# Replacements in a minibinder against a BFN domain-containing protein

Target, a BFN domain-containing protein: MIVLDVLGVRVEMPTNSPIVLLRERDGQRYVPIWIGAPEATAIAYAQQGVEPPRPLTHDLMATVITSLGRTLETVHITSVEENVFYAELHFDQGVVISSRPSDAIALALRTGTSILAPESLLEEVGITMAVEEEDEVERFREFLDQVSAEDFEEPAEHQEGSHDDGPPGDGPRTP

Starting binder: SNYFFLNLSIEEILKMAGGNVEIEEYYRDMLKEELREFKESGDDSEEGKELYKRGKKNLFHLERIIAVKKFLAQ

Here is the predicted structure of the unmutated complex.
Amino acid sequence: MIVLDVLGVRVEMPTNSPIVLLRERDGQRYVPIWIGAPEATAIAYAQQGVEPPRPLTHDLMATVITSLGRTLETVHITSVEENVFYAELHFDQGVVISSRPSDAIALALRTGTSILAPESLLEEVGITMAVEEEDEVERFREFLDQVSAEDFEEPAEHQEGSHDDGPPGDGPRTP
Amino acid sequence: SNYFFLNLSIEEILKMAGGNVEIEEYYRDMLKEELREFKESGDDSEEGKELYKRGKKNLFHLERIIAVKKFLAQ
């Protein structure tokens, strides 16, 4: 099992769709998950230390767990099927409850619980980002500013989605 | 609708973009449109089904790469 840290939540533009970003603690792989706005707010509040005047749903869930004398031992991001991520809440005494990742993360942050994923999940969906690659992209971008737009375009054989843009008069090829 | 991006591997798409996120976003949008057009074409051959499945997987991966880059950018 791999330990994941919660980097935060942000809204993806232009879709306005919230994303939670997880990172492998002892590695360089990232796991972005699109989530609902209420759950994104709950995650953000936990990270920022915001305590509303009245408990919200995930605050209440944490209180219920503790008041009933139970312990949330770990949260697992278990799998992806048809682009949907699945999670599990692992309690003391071997109790396991299925959950959305967003709810599991929101709860884990409130209870100080580790978020885990199997290596197979990271192999399937993990995104590797290297700092040197970001620097190289900036240097490459500077290089492209020195060349024509034609050099920026893709190979001619596959560059055009319209390989014969307007076969008769080619009118659609001009903006 | 010659399905240019649908016929590429994810590695080919990323190589063509050269790590540029704006180009990756353009390719994502083109792949998404090709997938829509391909599905509407009604091709239910085994090759067509496999091409569509691969394209959906490539789109999923490309969208997530873009999301990580944009999240990490300042």

Every structure and binding outcome here was computed rather than measured.

## Step 1: R64T, K69E, F71R

All three replacements lay in binder helix 3. R64 rested on target P32, W34 and I127 and hydrogen-bonded to the V125 backbone. Binder K69 touched target M129, and F71 covered target G8, V9, R10 and L21, with a backbone hydrogen bond to R10.

Predicted affinity was far lower, and no reliable pose emerged. Losing large packing side chains was a plausible cause, though their effects could not be separated.

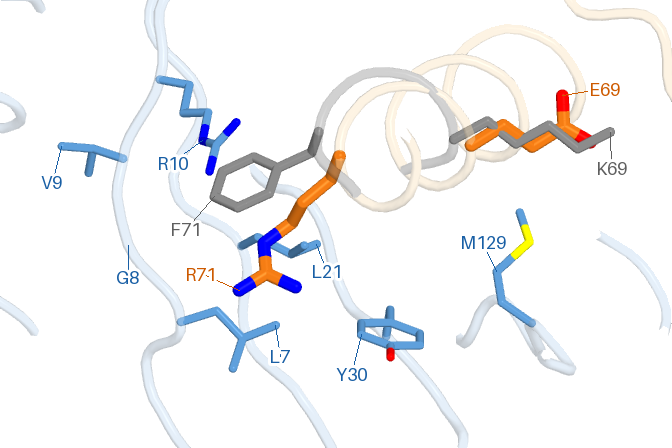
F71R and K69E on the earlier pose near target R10, L21 and M129, with old side chains gray, new ones orange and target residues blue. Only one of the repeated predictions is pictured each time, with dashes for its possible hydrogen bonds; the text goes by what most predictions agree on, which may be fewer bonds.

## Step 2: Y27A

Binder Y27, in helix 2, had no lasting target contact. Alanine left predicted binding about the same. The pose shifted, but A27 also stayed clear, suggesting that the ring was dispensable.

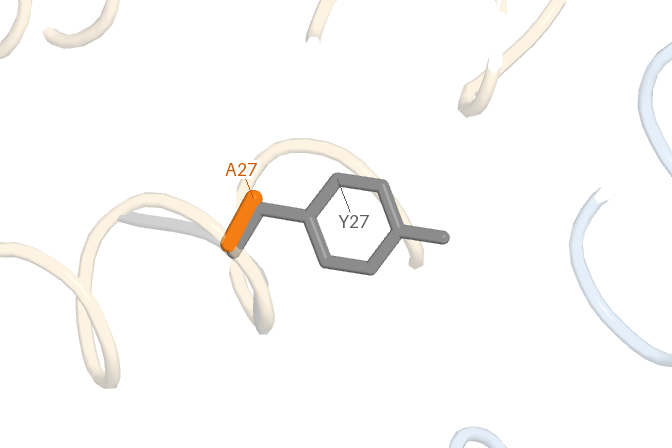
Y27A, with the old binder overlaid on the new pose and no target residue nearby.

## Step 3: E63L, R64V, L72I

In helix 3, E63 grazed target W34, R64 lay across target P32, W34 and I127, and L72 met target Y30. The calculation strongly disfavored the variant and could not place it reliably. Valine and isoleucine branch near the backbone, which may have compromised both helix and packing.

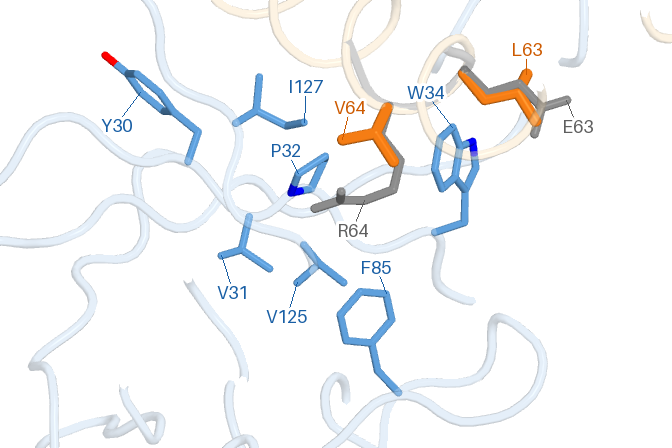
R64V and E63L on the earlier pose near target P32, W34 and I127.

## Step 4: N20D

Binder loop residue N20 did not engage the target. Predicted affinity was essentially unchanged with aspartate. The pose moved, but the new charge found no partner, and the starting design remained the running best.

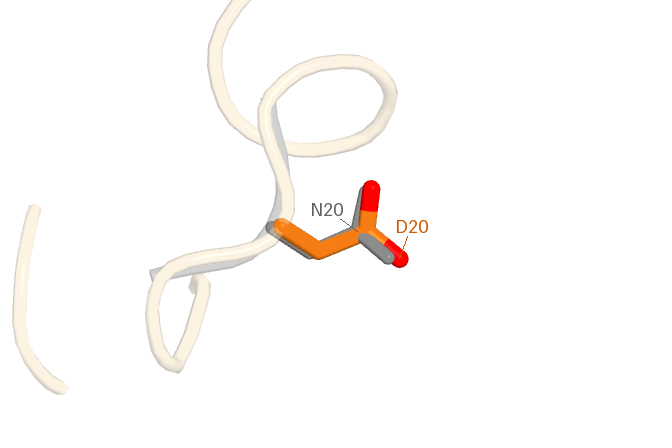
N20D, with the old binder overlaid on the new pose and no target residue in range.

## Step 5: F4S, H61K, F71E

Binder F4 lay in a loop off the interface. In helix 3, H61 brushed target I127, while F71 covered the target's G8–R10 strand and L21. This was a much poorer predicted binder, without a dependable pose. A carboxylate would probably be costly to bury where the ring had been, although it was not tested alone.

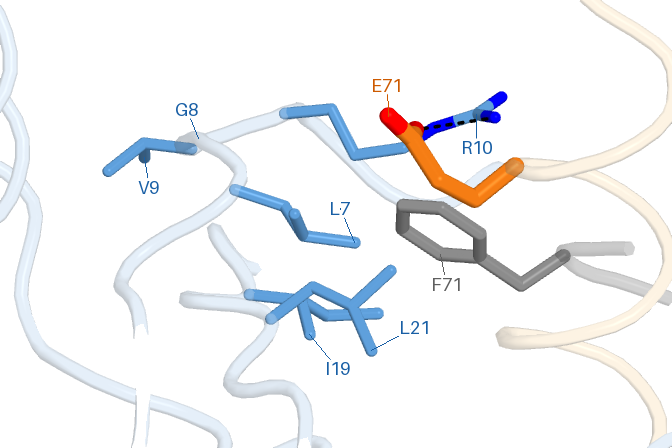
F71E beside target G8, V9, R10 and L21.

## Step 6: H61V

Binder H61 only skimmed target I127. Valine was neither favored nor disfavored. It made no steady contact in the shifted pose, so the histidine's light touch probably contributed little.

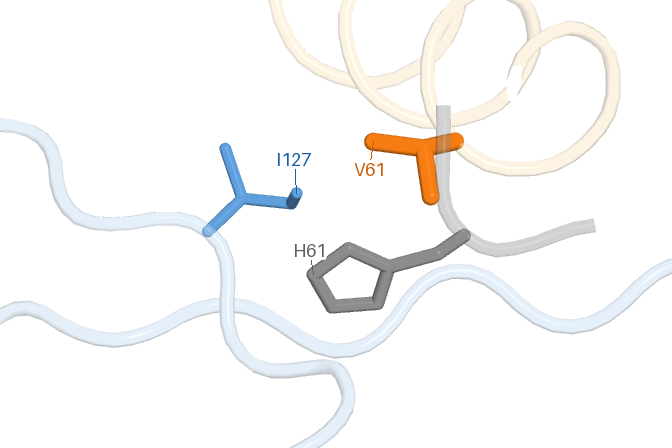
H61V beside target I127.

## Step 7: N2D, F71Q, L72K

Binder loop residue N2 had no target partner, whereas F71 lay on target G8–R10 and L21, and L72 on target Y30. The variant was predicted to bind far more weakly, and its placement was uncertain. Making two neighboring hydrophobic residues polar may have removed an anchor at the helix end.

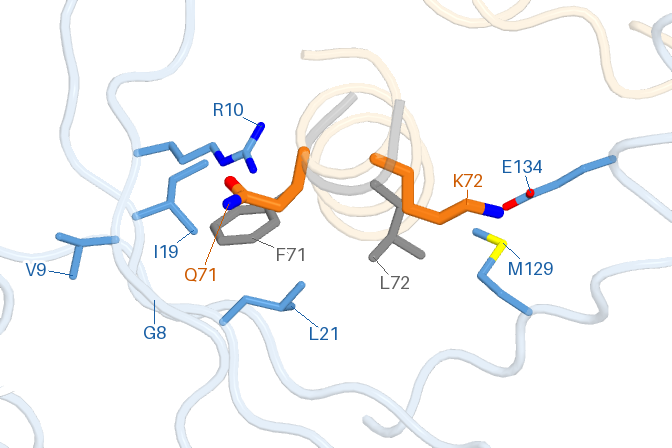
F71Q and L72K on the earlier pose near target R10, L21 and M129.

## Step 8: Y27K, H61L

Binder Y27 was off the interface, and H61 sat at its edge by target I127. Together, the replacements were predicted to impair binding. The pose shifted, with L61 grazing target E124, V125 and I127 and binder K27 still unengaged. These contacts did not explain the decline.

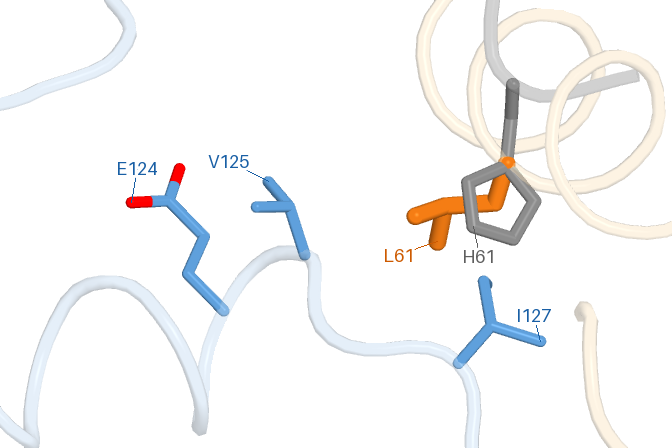
H61L beside target E124, V125 and I127.

## Step 9: N2S, K70A, F71I

Binder N2 made no lasting contact, K70 hydrogen-bonded to the target's M13 backbone, and F71 covered target G8–R10 and L21. Predicted affinity was lower. In the altered pose, S2 and A70 had no partners, while I71 reached target R10, I19 and L21 but missed G8 and V9. Either the lost hydrogen bonds or the smaller side chain at 71 could have been responsible.

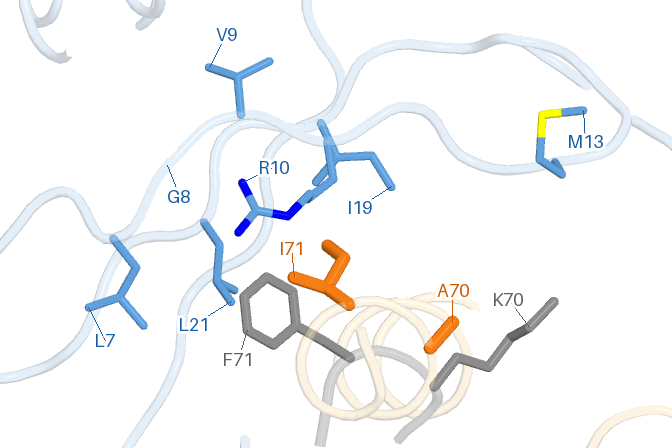
F71I and K70A near target R10, M13, I19 and L21.

## Step 10: L72N

L72, near the end of binder helix 3, leaned against target Y30. This single replacement made a far poorer predicted binder, with no trustworthy pose. Asparagine is close to leucine in size but polar and less suited to helices, so hydrophobic packing, helix stability or both probably mattered here.

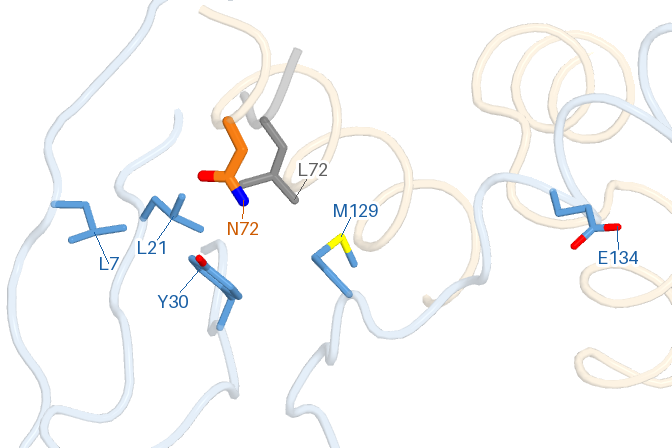
L72N near target L21, Y30 and M129.

## Step 11: A67M

A67, in binder helix 3, sat against target W34. Methionine was disfavored by the calculation. It reached target I19 and P32 as well as W34, but the pose changed, suggesting that its bulk kept the helix from seating as well.

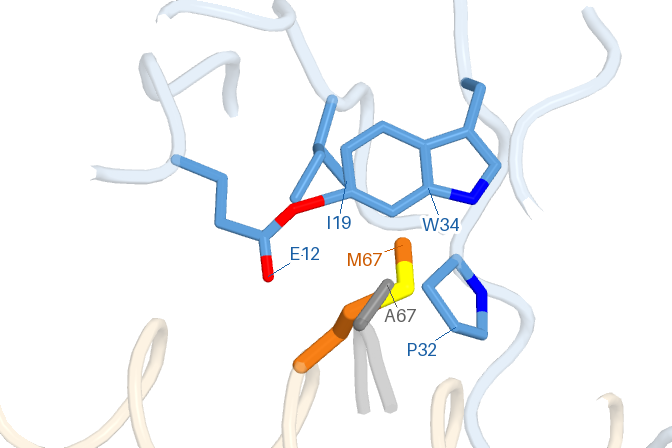
A67M among target I19, P32 and W34.

## Step 12: F4L, A17T

Neither binder F4, in a loop, nor A17, in helix 1, engaged the target. Predicted binding stayed about level. Both new residues remained off the interface despite a shift in pose, which probably explained the indifference.

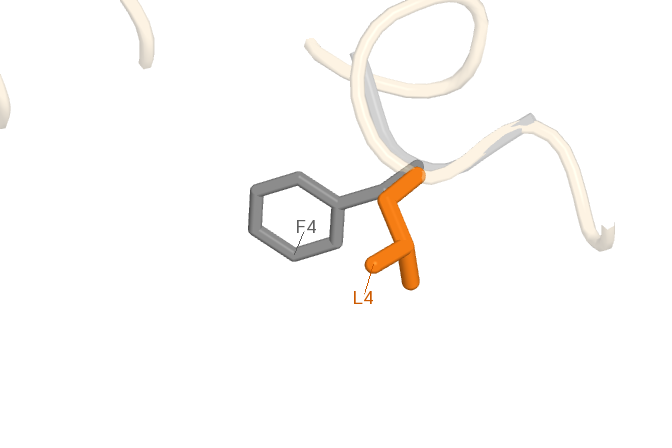
F4L, with the old binder overlaid on the new pose and no target residue close by.

## Step 13: F60R

F60, in binder helix 3, rested on target N83 and F85. The arginine variant was predicted to bind more tightly and became the running best. R60 lay against target W34 and N83 in a shifted pose, and binder R64 gained a hydrogen bond to N83. The benefit may have come from this rearrangement more than from the charge itself.

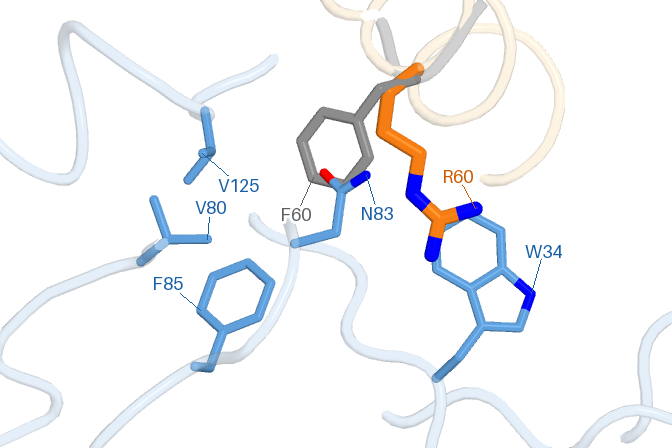
F60R near target W34, N83 and F85.

## Step 14: H61L, I65Y

In helix 3, H61 brushed target I127 and binder I65 packed against it. Predicted affinity roughly matched the running best, so neither replacement was kept. The pose moved, Y65 spanned target I127 and M129, and L61 grazed target E124 and I127. The extra contact apparently offered no net benefit.

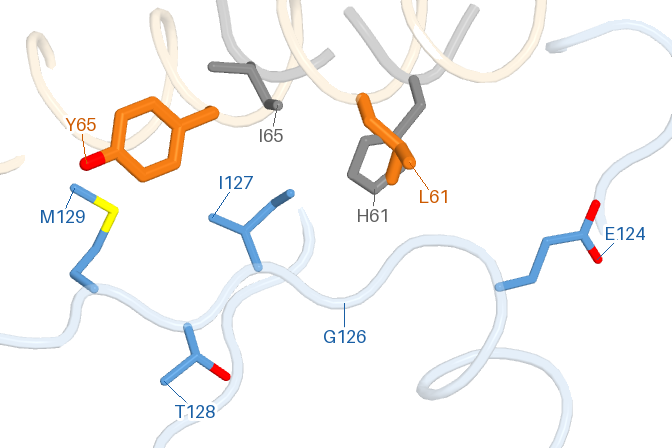
I65Y and H61L near target E124, I127 and M129.

## Step 15: K69G, F71Y, L72P

In the running best, K69 touched target M129, F71 covered target G8–R10 and L21, and L72 met target L21, Y30 and M129. The replacements were predicted to impair binding severely, leaving no credible pose. Glycine and proline both destabilize helices and may have frayed this one, so the tyrosine could not be judged separately.

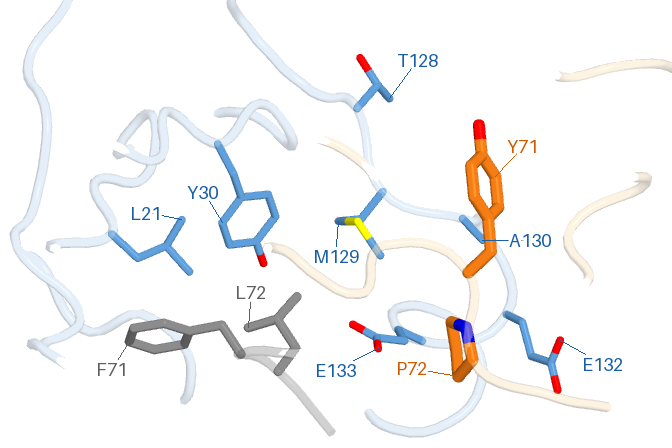
F71Y and L72P on the earlier pose near target L21, Y30 and M129.

## Step 16: N20D, H61R

Binder N20 still lacked a partner, and H61 lightly touched target I127. The calculation favored the pair, and both joined the running best. D20 stayed unengaged, R61 skimmed target G126 and I127, and binder K70 regained its hydrogen bond to the target's M13 backbone.

N20D had been neutral on the starting design, which hinted at a role for arginine, perhaps through attraction to nearby target E124. However, no salt bridge appeared, and H61R was not tested alone.

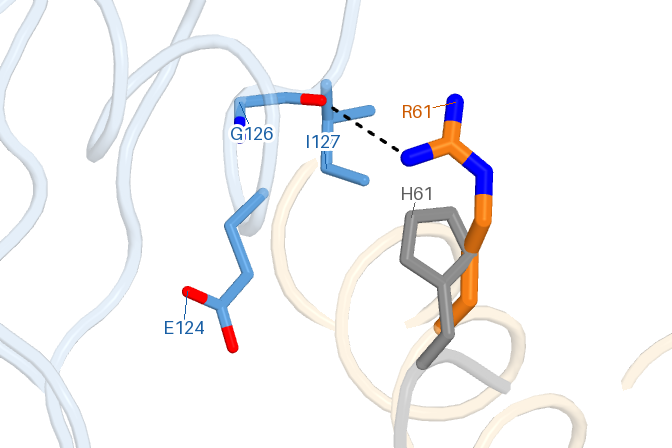
H61R near target E124, G126 and I127.

## Step 17: D43L, R60F, E63M

Binder D43 lay in a loop without target contact. In helix 3, R60 now rested only on target N83, and E63 grazed target W34. The result was a better predicted binder, and all three replacements were carried forward.

In the new pose, F60 met target E82, N83 and P167, M63 packed against target W34, and L43 remained unengaged. Binder K56 gained a salt bridge to target E82, and binder A67 reached target P32. Methionine plausibly suited the tryptophan ring better than glutamate, and phenylalanine may have fitted this pose better than the starting one, but no replacement was isolated.

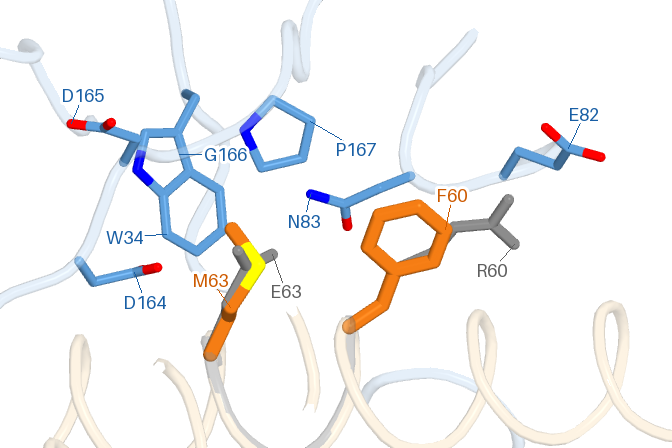
R60F and E63M near target W34, E82, N83 and P167, with the old binder overlaid on the new pose.

## Step 18: D20N, F60R, M63N

Binder D20 now brushed target Q159, F60 lay on target E82, N83 and P167, and M63 on target W34. Predicted affinity was lower, so the running best stood.

The pose shifted: N20 lost contact, R60 kept only target N83, and N63 scarcely reached target W34. Binder K56 lost its salt bridge, and A67 left target P32. Since arginine at 60 had been favored in step 13, its value probably depended on its neighbors and the pose.

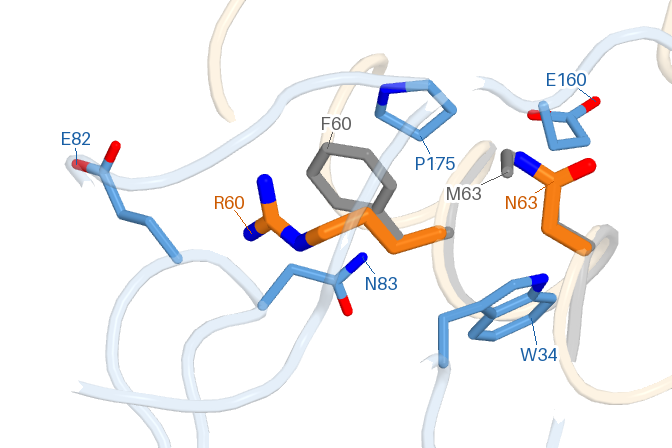
F60R and M63N near target W34, E82 and N83, with the old binder overlaid on the new pose.

## The final design

The overall best came from step 17. It differed from the start by N20D, D43L, H61R and E63M, and was a far better predicted binder, with a confidently modelled interface.

Final binder: SNYFFLNLSIEEILKMAGGDVEIEEYYRDMLKEELREFKESGLDSEEGKELYKRGKKNLFRLMRIIAVKKFLAQ

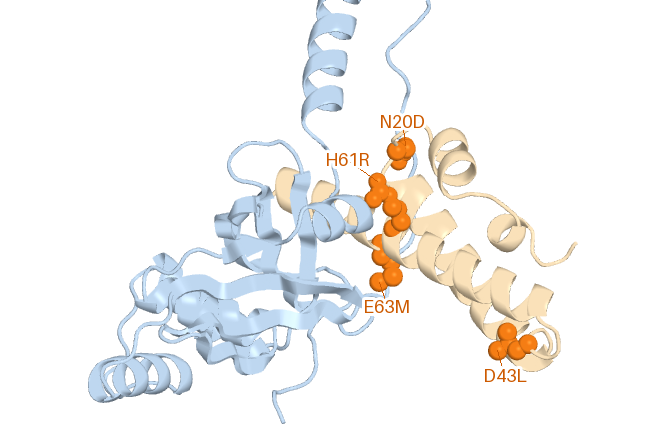
The final complex, with the target pale blue, the binder pale orange and side chains that differ from the start as orange spheres.

## What this target wants from a binder

The predictions favored an interface carried by helix 3, with a hydrophobic anchor at its end. There, binder F71 covered target G8–R10 and L21, and L72 met target Y30 and M129. Binder I65, V68 and K69 extended the packing over target Y30, P32, I127 and M129, although V68 was never varied.

Around target P32 and W34, the favored combination was a small alanine at binder position 67, a flexible, nonpolar methionine at 63, and an arginine at 64 that both packed and hydrogen-bonded to target N83. Binder lysines at 56 and 70 supplied polar links to target E82 and the M13 backbone. Position 60 took phenylalanine or arginine depending on context, and peripheral position 61 accommodated arginine or valine.

The predictions argued most directly against polar asparagine at 72 and added bulk at 67. They also disfavored every combination that replaced R64 or F71, including the one that put glycine and proline into the helix end.